The target is protein E6 from Papillomaviridae: MEPRTLQELGLLFGITFGDLYLPCAFCNDILTFLDKSAFAFGQFTIAWRDGYPYGICRHCARTAAAYDMKFHLQKTVCVTEVESVTGIAFRDINVRCSACLRTLLPHEKGVLEAQHVSVHLIRNRWLARCTLCLTLH

We start from this minibinder: MSRAARRLLELMEKRERGEATPEEFREAMDIMLAMIDSGQLSEDEKDLLRSYLEMLPGFPSEFFN

Computed backbone of the complex, before any changes:
């Protein structure tokens, strides 16, 4: 089976992910250590193309997120409406950041609830800003 | 068409000829982000963005758990 995470890929080659040579699927540049760290922390999976592994660097992830917001946004609602529409508690919904695509941590979803921050439906997935991207406004 | 869009078109043509460098791929991504953030886009500019990015099916969910 092909590895799905950076950690699994590192295990396959017997090295830490800091030593992995991983190209970005969008810009073909090699992910830096910080890009690989963000990829792993953000719970991204590796894309395998013709037997070669690809990731996504932070810059391309932000560009991809911006594109999806511009062209694939279906609706913007509050957390309460998300729960009403889905019948699922917001804390139990997997949410990625609308600006950088990383998976939100449980406390970050709590911040969205407390501050009544907007939640976006994009390509049939719920996205909202993570704590870092909220503070950049 | 804006200056940013003309440069993006030039970079896309270089890519098609196999002449784009890694730095030029990154420049193209930078320009697209700036165009998206700048506000209202002409229909030609929207078509240019779609042409570049929609050639990557599964994007970006290909990278999601």
């Amino acid at each position: 089976m092909e590895p799905r995470t950076l950690q699994e890929l590192g295990l396959l080659f017997g090295i830490t992910f800091g030593d992995l040579y991983l190209p970005c699927a969008f810009c073909n540049d090699i992910l830096t250590f910080l890009d690989k760290s963000a990829f792993a922390f953000g719970q991204f999976t590796i894309a395998w193309r013709d037997g070669y592994p690809y990731g996504i660097c932070r810059h391309c992830a932000r560009t991809a997120a911006a594109y999806d917001m511009k062209f694939h946004l279906q609706k913007t609602v509050c957390v309460t409406e998300v729960e009403s529409v889905t019948g699922i508690a917001f804390r139990d919904i997997n949410v990625r950041c609308s600006a950088c695509l990383r998976t939100l941590l449980p406390h970050e979803k709590g911040v969205l609830e407390a501050q009544h921050v907007s939640v976006h439906l994009i390509r049939n997935r719920w996205l909202a800003r993570c704590t870092l991207c909220l503070t950049l406004h | 068409m804006s200056r940013a869009a003309r440069r993006l078109l030039e970079l896309m043509e270089k890519r098609e000829r196999g002449e784009a460098t890694p730095e030029e791929f990154r420049e193209a991504m930078d320009i697209m982000l700036a165009m998206i953030d700048s506000g209202q886009l002409s229909e030609d500019e929207k078509d240019l963005l779609r042409s570049y990015l929609e050639m990557l099916p599964g994007f970006p969910s290909e990278f999601f758990n």

Every structure and outcome here is a prediction, with no laboratory measurement of binding behind it.

## Mutant 1

We begin with leucine in place of the binder's Met29 and methionine in place of Tyr52. Predicted affinity falls. Met29 nestles against the target's Phe26, Cys60 and Thr63, while Tyr52 has no lasting contact. Branched leucine may fit that patch less well, but the mutant cannot be placed reliably.

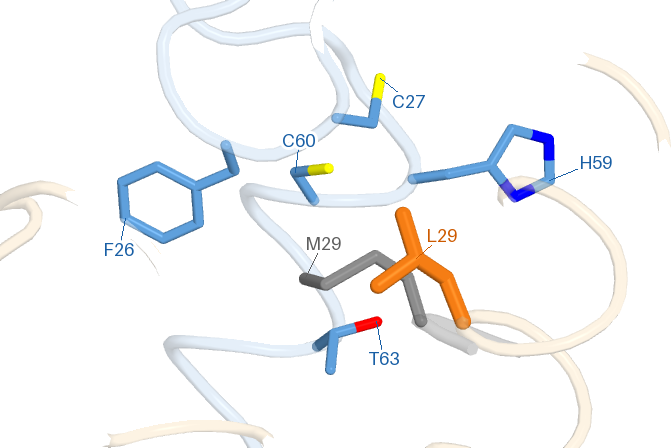
Leucine in place of Met29, near target Phe26, Cys60 and Thr63, with the old side chain gray, the new orange and the target's residues blue. Here and below, any dashes link polar atoms that lie close in one sampled model; the text follows the consensus of the predictions, so the two can differ.

## Mutant 2

Now take alanine in place of Phe25 and leucine in place of Ile36. Predicted affinity rises sharply, making this the incumbent. Alanine still touches target Cys27. Leucine keeps target Ala66 and Tyr67 and adds Lys70 and Phe71, while binder Arg15 gains a hydrogen bond to the backbone of target Phe26. Either substitution could be helping.

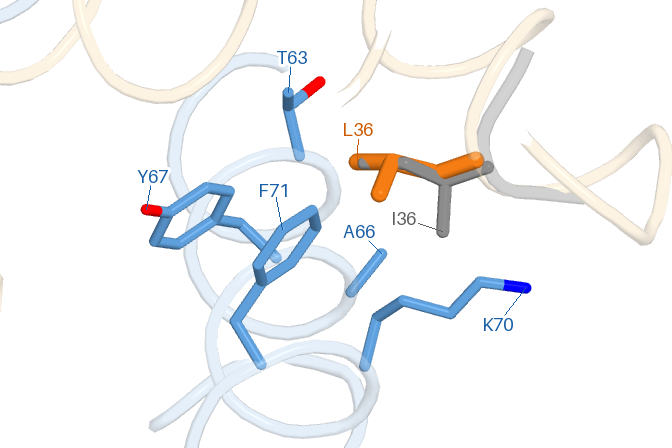
Leucine in place of Ile36, among target Ala66, Tyr67, Lys70 and Phe71.

## Mutant 3

Asparagine in place of Leu36, with glutamine in place of Arg50, is predicted to impair binding severely. Asparagine hydrogen-bonds to the backbone of target Ala66, but both positions let go of target Phe71. The polar bond probably cannot repay the lost nonpolar contact.

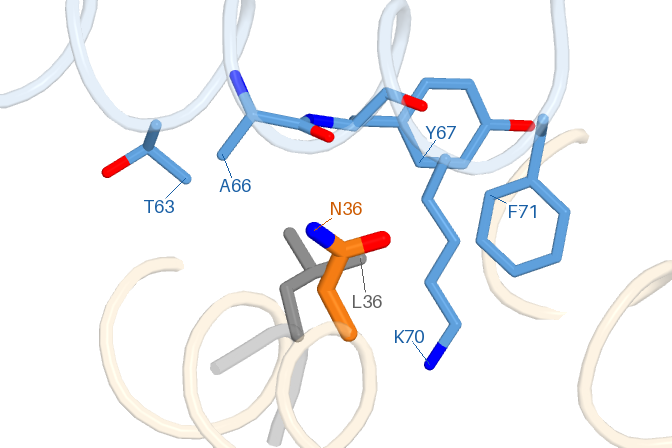
Asparagine in place of Leu36, near target Ala66, Lys70 and Phe71.

## Mutant 4

Here asparagine in place of Leu36 comes with glutamate in place of Asn65. Predicted affinity falls steeply. Asn65 only grazes the target in the incumbent, and the mutant has no dependable pose. Suspicion rests on the recurring Asn36, though it is never tested alone.

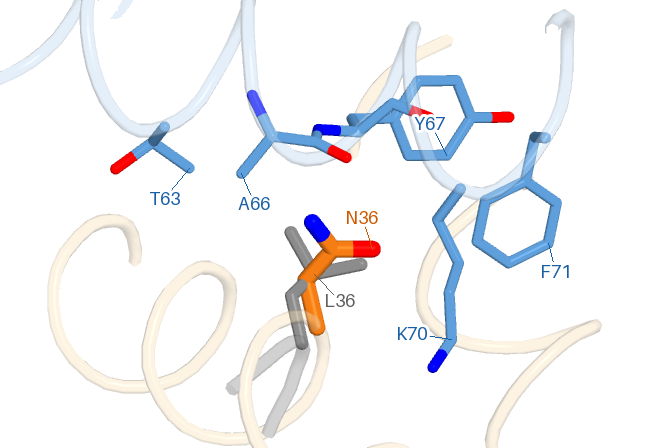
Asparagine in place of Leu36, overlaid on the earlier pose near target Tyr67 and Phe71.

## Mutant 5

With histidine in place of Arg50 and leucine in place of Phe59, the binder greatly underperforms in silico. Position 50 trades contact with target Phe71 for a hydrogen bond to target Tyr67. Phe59 leans on that tyrosine, whereas leucine merely brushes target Phe26 and Arg123, so the aromatic ring may matter.

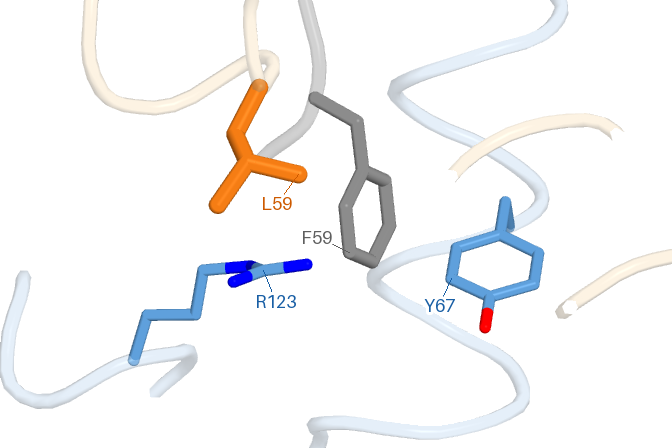
Leucine in place of Phe59, with target Tyr67 and Arg123.

## Mutant 6

Next come aspartate in place of Leu33 and tyrosine in place of Pro57, together predicted to impair binding. Aspartate hydrogen-bonds to target Thr63, but burying its charge could be costly. Tyrosine still touches target Arg49, yet loses proline's backbone hydrogen bond to it and the contacts with target Ala25 and Tyr54.

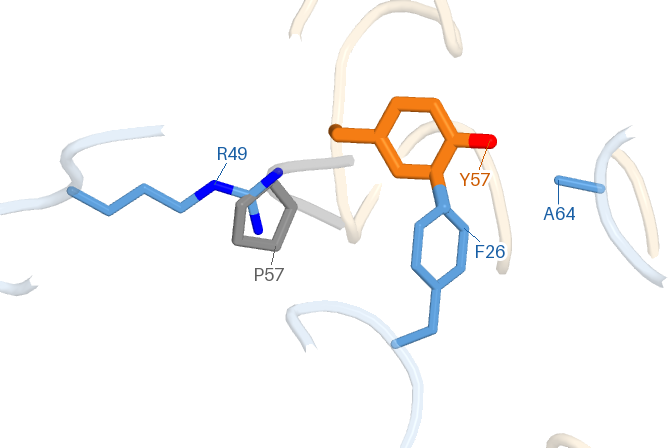
Tyrosine in place of Pro57, near target Arg49, with the old binder overlaid on the new pose.

## Mutant 7

Consider histidine in place of Met32 and glutamate in place of Pro57. Predicted affinity falls a long way. Met32 only skims target Thr63, while rigid Pro57 may shape the loop against target Arg49 and Tyr54. Without a trustworthy pose for the mutant, that remains a guess.

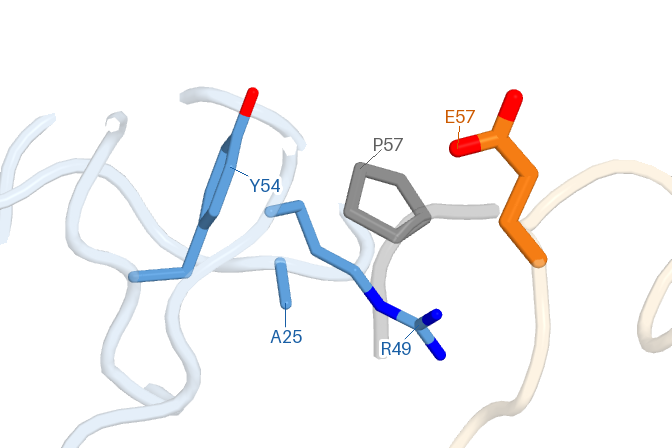
Glutamate in place of Pro57, overlaid on the earlier pose near target Ala25, Arg49 and Tyr54.

## Mutant 8

Proline in place of Gln40, with alanine in place of Leu53, is predicted to improve binding, and both join the incumbent. Position 40 has no stable target contact either way. Alanine gives up target Phe26 but keeps Tyr67, and binder Pro60 settles onto target Ala64 and Asp68. The gain may come from a reseating of neighboring residues.

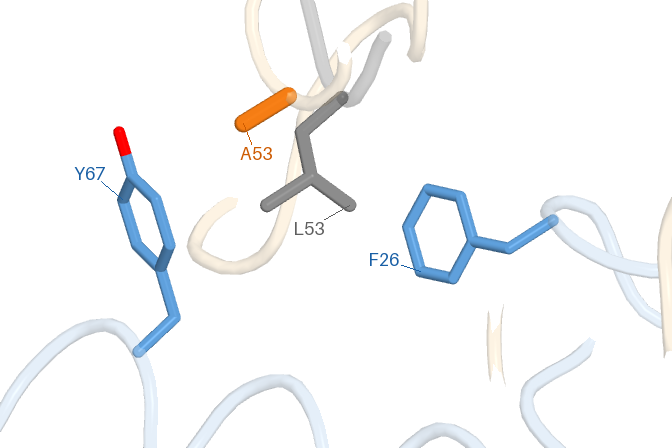
Alanine in place of Leu53, beside target Phe26 and Tyr67.

## Mutant 9

Tyrosine in place of Arg50 and glutamine in place of Asn65 leave predicted affinity about level, so the incumbent stays. Tyrosine loses target Phe71 and only grazes Tyr67, while the binder's last residue remains loosely engaged. Arginine at position 50 therefore seems dispensable.

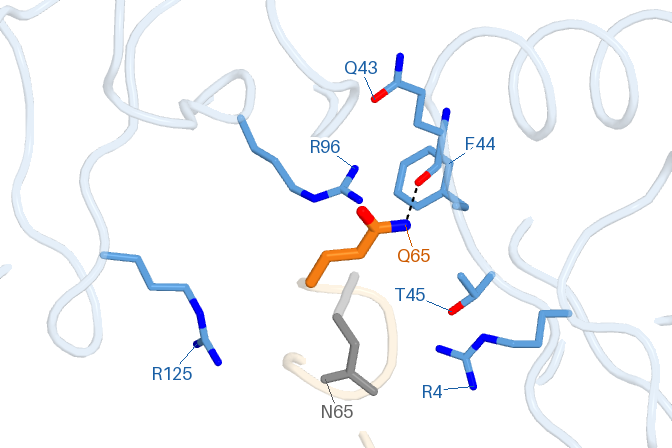
Glutamine in place of Asn65, near target Thr45, Arg96 and Arg125.

## Mutant 10

Given methionine in place of Phe59 and tryptophan in place of Pro60, the binder underperforms in silico. Tryptophan keeps target Ala64 and hydrogen-bonds to Asp68. Methionine, however, fails to reproduce phenylalanine's fit against target Phe26, Ala64 and Tyr67, again suggesting that a ring suits position 59.

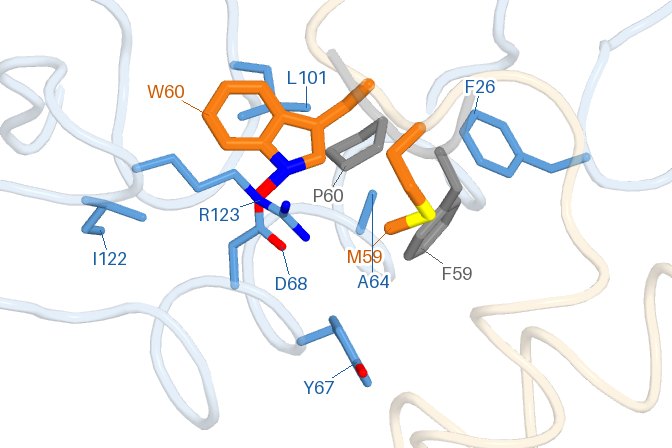
Methionine in place of Phe59 and tryptophan in place of Pro60, near target Phe26, Tyr67 and Asp68.

## Mutant 11

Now we have arginine in place of Met29 and isoleucine in place of Leu33. Predicted affinity falls sharply. Arginine loses target Phe26 and a backbone hydrogen bond to target Thr63. Isoleucine keeps that threonine but sheds target His59 and Arg62, and binder Asp30 also loses its bond to the histidine. Charge at position 29 and branching near the helix backbone are both plausible costs.

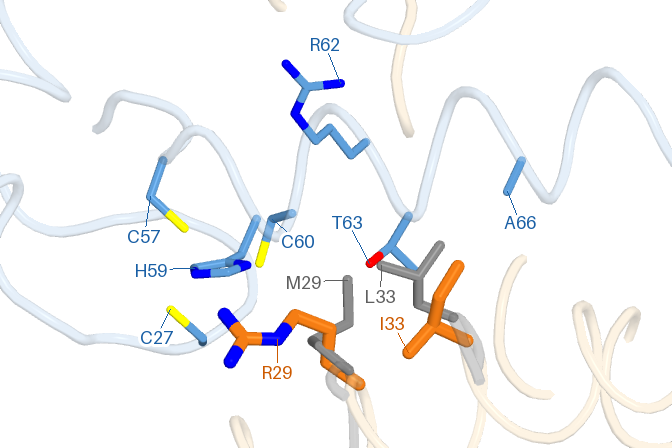
Arginine in place of Met29 and isoleucine in place of Leu33, near target His59, Cys60 and Thr63.

## Mutant 12

With glutamate in place of Pro22 and isoleucine in place of Leu36, predicted affinity hardly moves, and neither is kept. Glutamate reaches target Asn28 but lies near the like charge of Asp29. Isoleucine holds target Ala66 and Tyr67 while losing Lys70. Small effects may be cancelling.

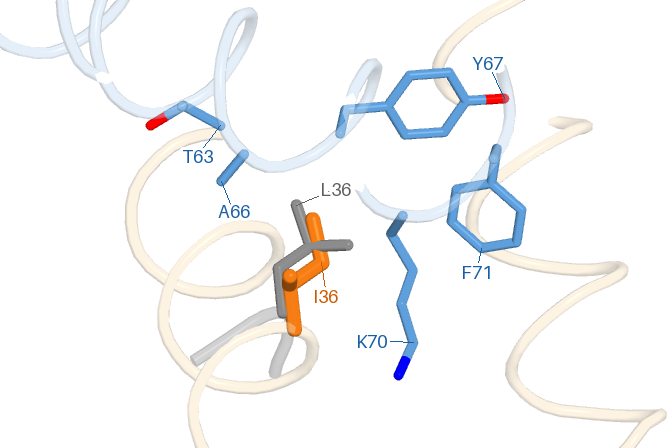
Isoleucine in place of Leu36, near target Ala66, Tyr67 and Lys70.

## Mutant 13

Aspartate in place of Phe63, with leucine in place of Phe64, roughly matches the incumbent in silico and is not adopted. Aspartate abandons a broad patch including target Phe26, Ala47 and Ile56. Leucine retains target Phe44 and Leu101 and adds a backbone hydrogen bond to Arg96. The contacts do not readily explain this tolerance.

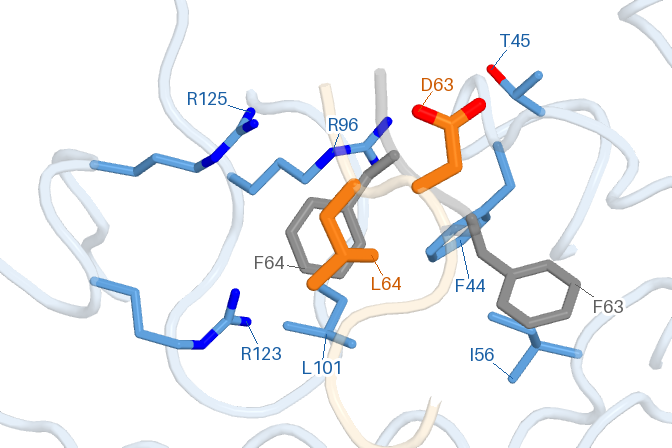
Aspartate in place of Phe63 and leucine in place of Phe64, near target Phe44, Thr45 and Leu101.

## Mutant 14

Glutamate in place of Arg26 and histidine in place of Leu36 are predicted to impair binding greatly. Arg26 forms a salt bridge with target Asp29, which glutamate would probably repel, and histidine puts polarity where leucine meets target Ala66 and Tyr67. Both explanations are tentative, since the mutant's placement is uncertain.

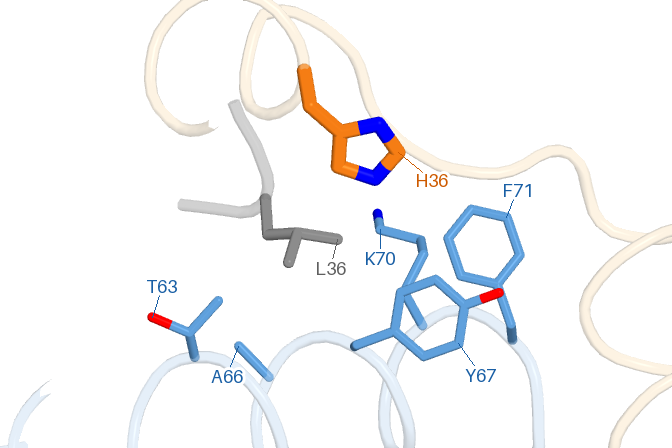
Histidine in place of Leu36, overlaid on the earlier pose near target Ala66, Tyr67 and Lys70.

## Mutant 15

Take phenylalanine in place of Leu41 and glutamate in place of Phe63. This mutant underperforms in silico by a wide margin. Position 41 shifts from target Lys70 to Phe71. Glutamate loses most of Phe63's contacts and pairs with target Arg49, while binder Glu62 loses that salt bridge. Since mutant 13 tolerates aspartate here, losing the ring is unlikely to be the whole explanation.

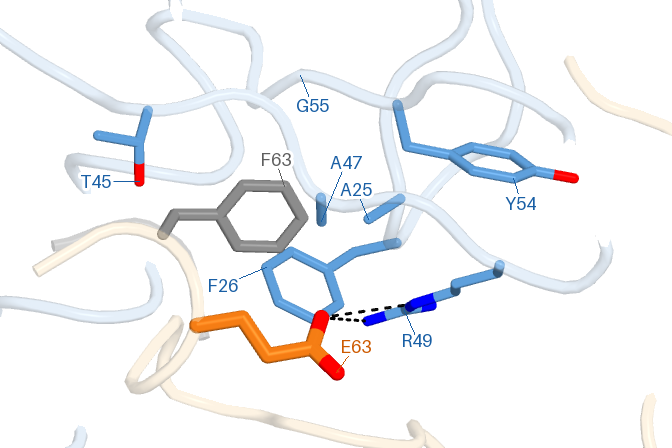
Glutamate in place of Phe63, near target Thr45, Ala47 and Arg49.

## Mutant 16

With isoleucine in place of Leu36 and glycine in place of Ser38, the mutant outperforms the incumbent in silico and replaces it. Isoleucine keeps target Ala66, Tyr67 and Lys70, and binder Met32 and Pro60 now reach that tyrosine too. Position 38 has no persistent contact before or after. Glycine might ease the turn out of the helix, but its effect is not isolated.

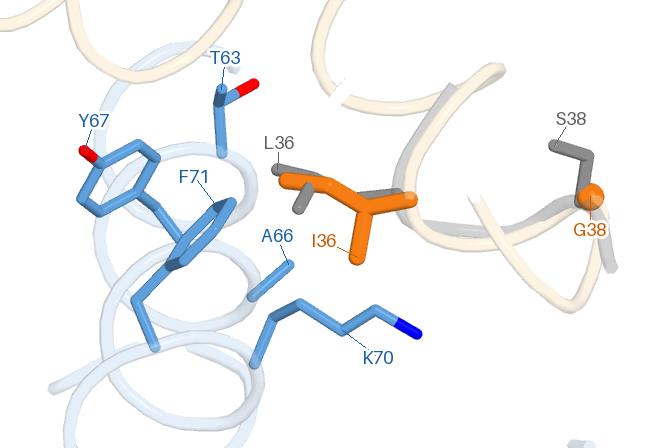
Isoleucine in place of Leu36 and glycine in place of Ser38, with target Ala66, Tyr67 and Lys70.

## Mutant 17

Now consider glutamate in place of Gly39 and lysine in place of Pro60. Predicted affinity falls steeply. Gly39's light touch on target Lys70 disappears, as do Pro60's contacts with target Ala64, Tyr67, Asp68 and Arg123, and the binder shifts. Glycine and proline have unusual backbone preferences, so either substitution could distort its loop.

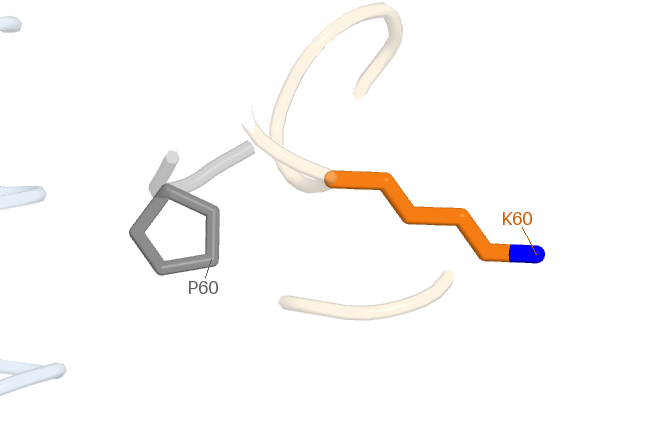
Lysine in place of Pro60, with the old binder overlaid on the new pose and no target residue close enough to draw.

## What E6 asks of a binder

Mutant 16 is the best overall, with predicted affinity far above the start. It carries Ala25, Gly38, Pro40 and Ala53, with position 36 back to isoleucine.

Here is its sequence: MSRAARRLLELMEKRERGEATPEEAREAMDIMLAMIDGGPLSEDEKDLLRSYAEMLPGFPSEFFN

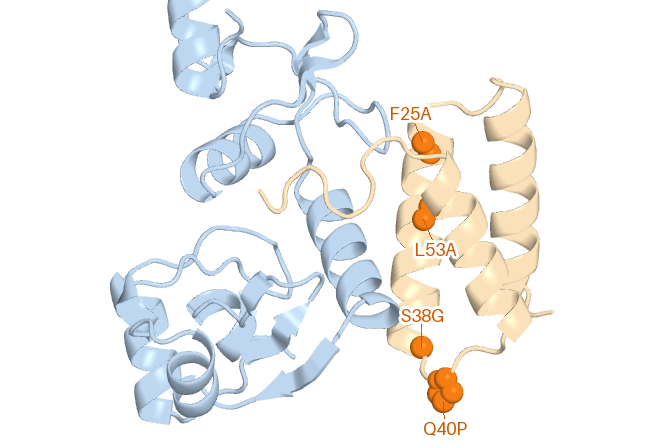
The final complex, with the target pale blue, the binder pale orange and side chains that differ from the start as orange spheres.

The predictions favor a nonpolar helix face on the binder: Met29 and Leu33 around target Thr63, and isoleucine or leucine at position 36 against target Ala66 and Tyr67. Alongside it, binder Arg26 pairs with target Asp29, and binder Asp30 with target His59. Alanine suffices at positions 25 and 53.

In the binder's tail, they favor Pro57 beside target Arg49, with aromatic Phe59 and Pro60 against target Ala64 and Tyr67. Binder Phe63 and Phe64 cover a broad surface, yet appear replaceable in at least one combination.

They disfavor polar or charged side chains at binder positions 29, 33 and 36, charge reversal at 26, and replacing the tail's prolines or Phe59. Because every substitution arrives with a partner, each of these preferences remains an inference.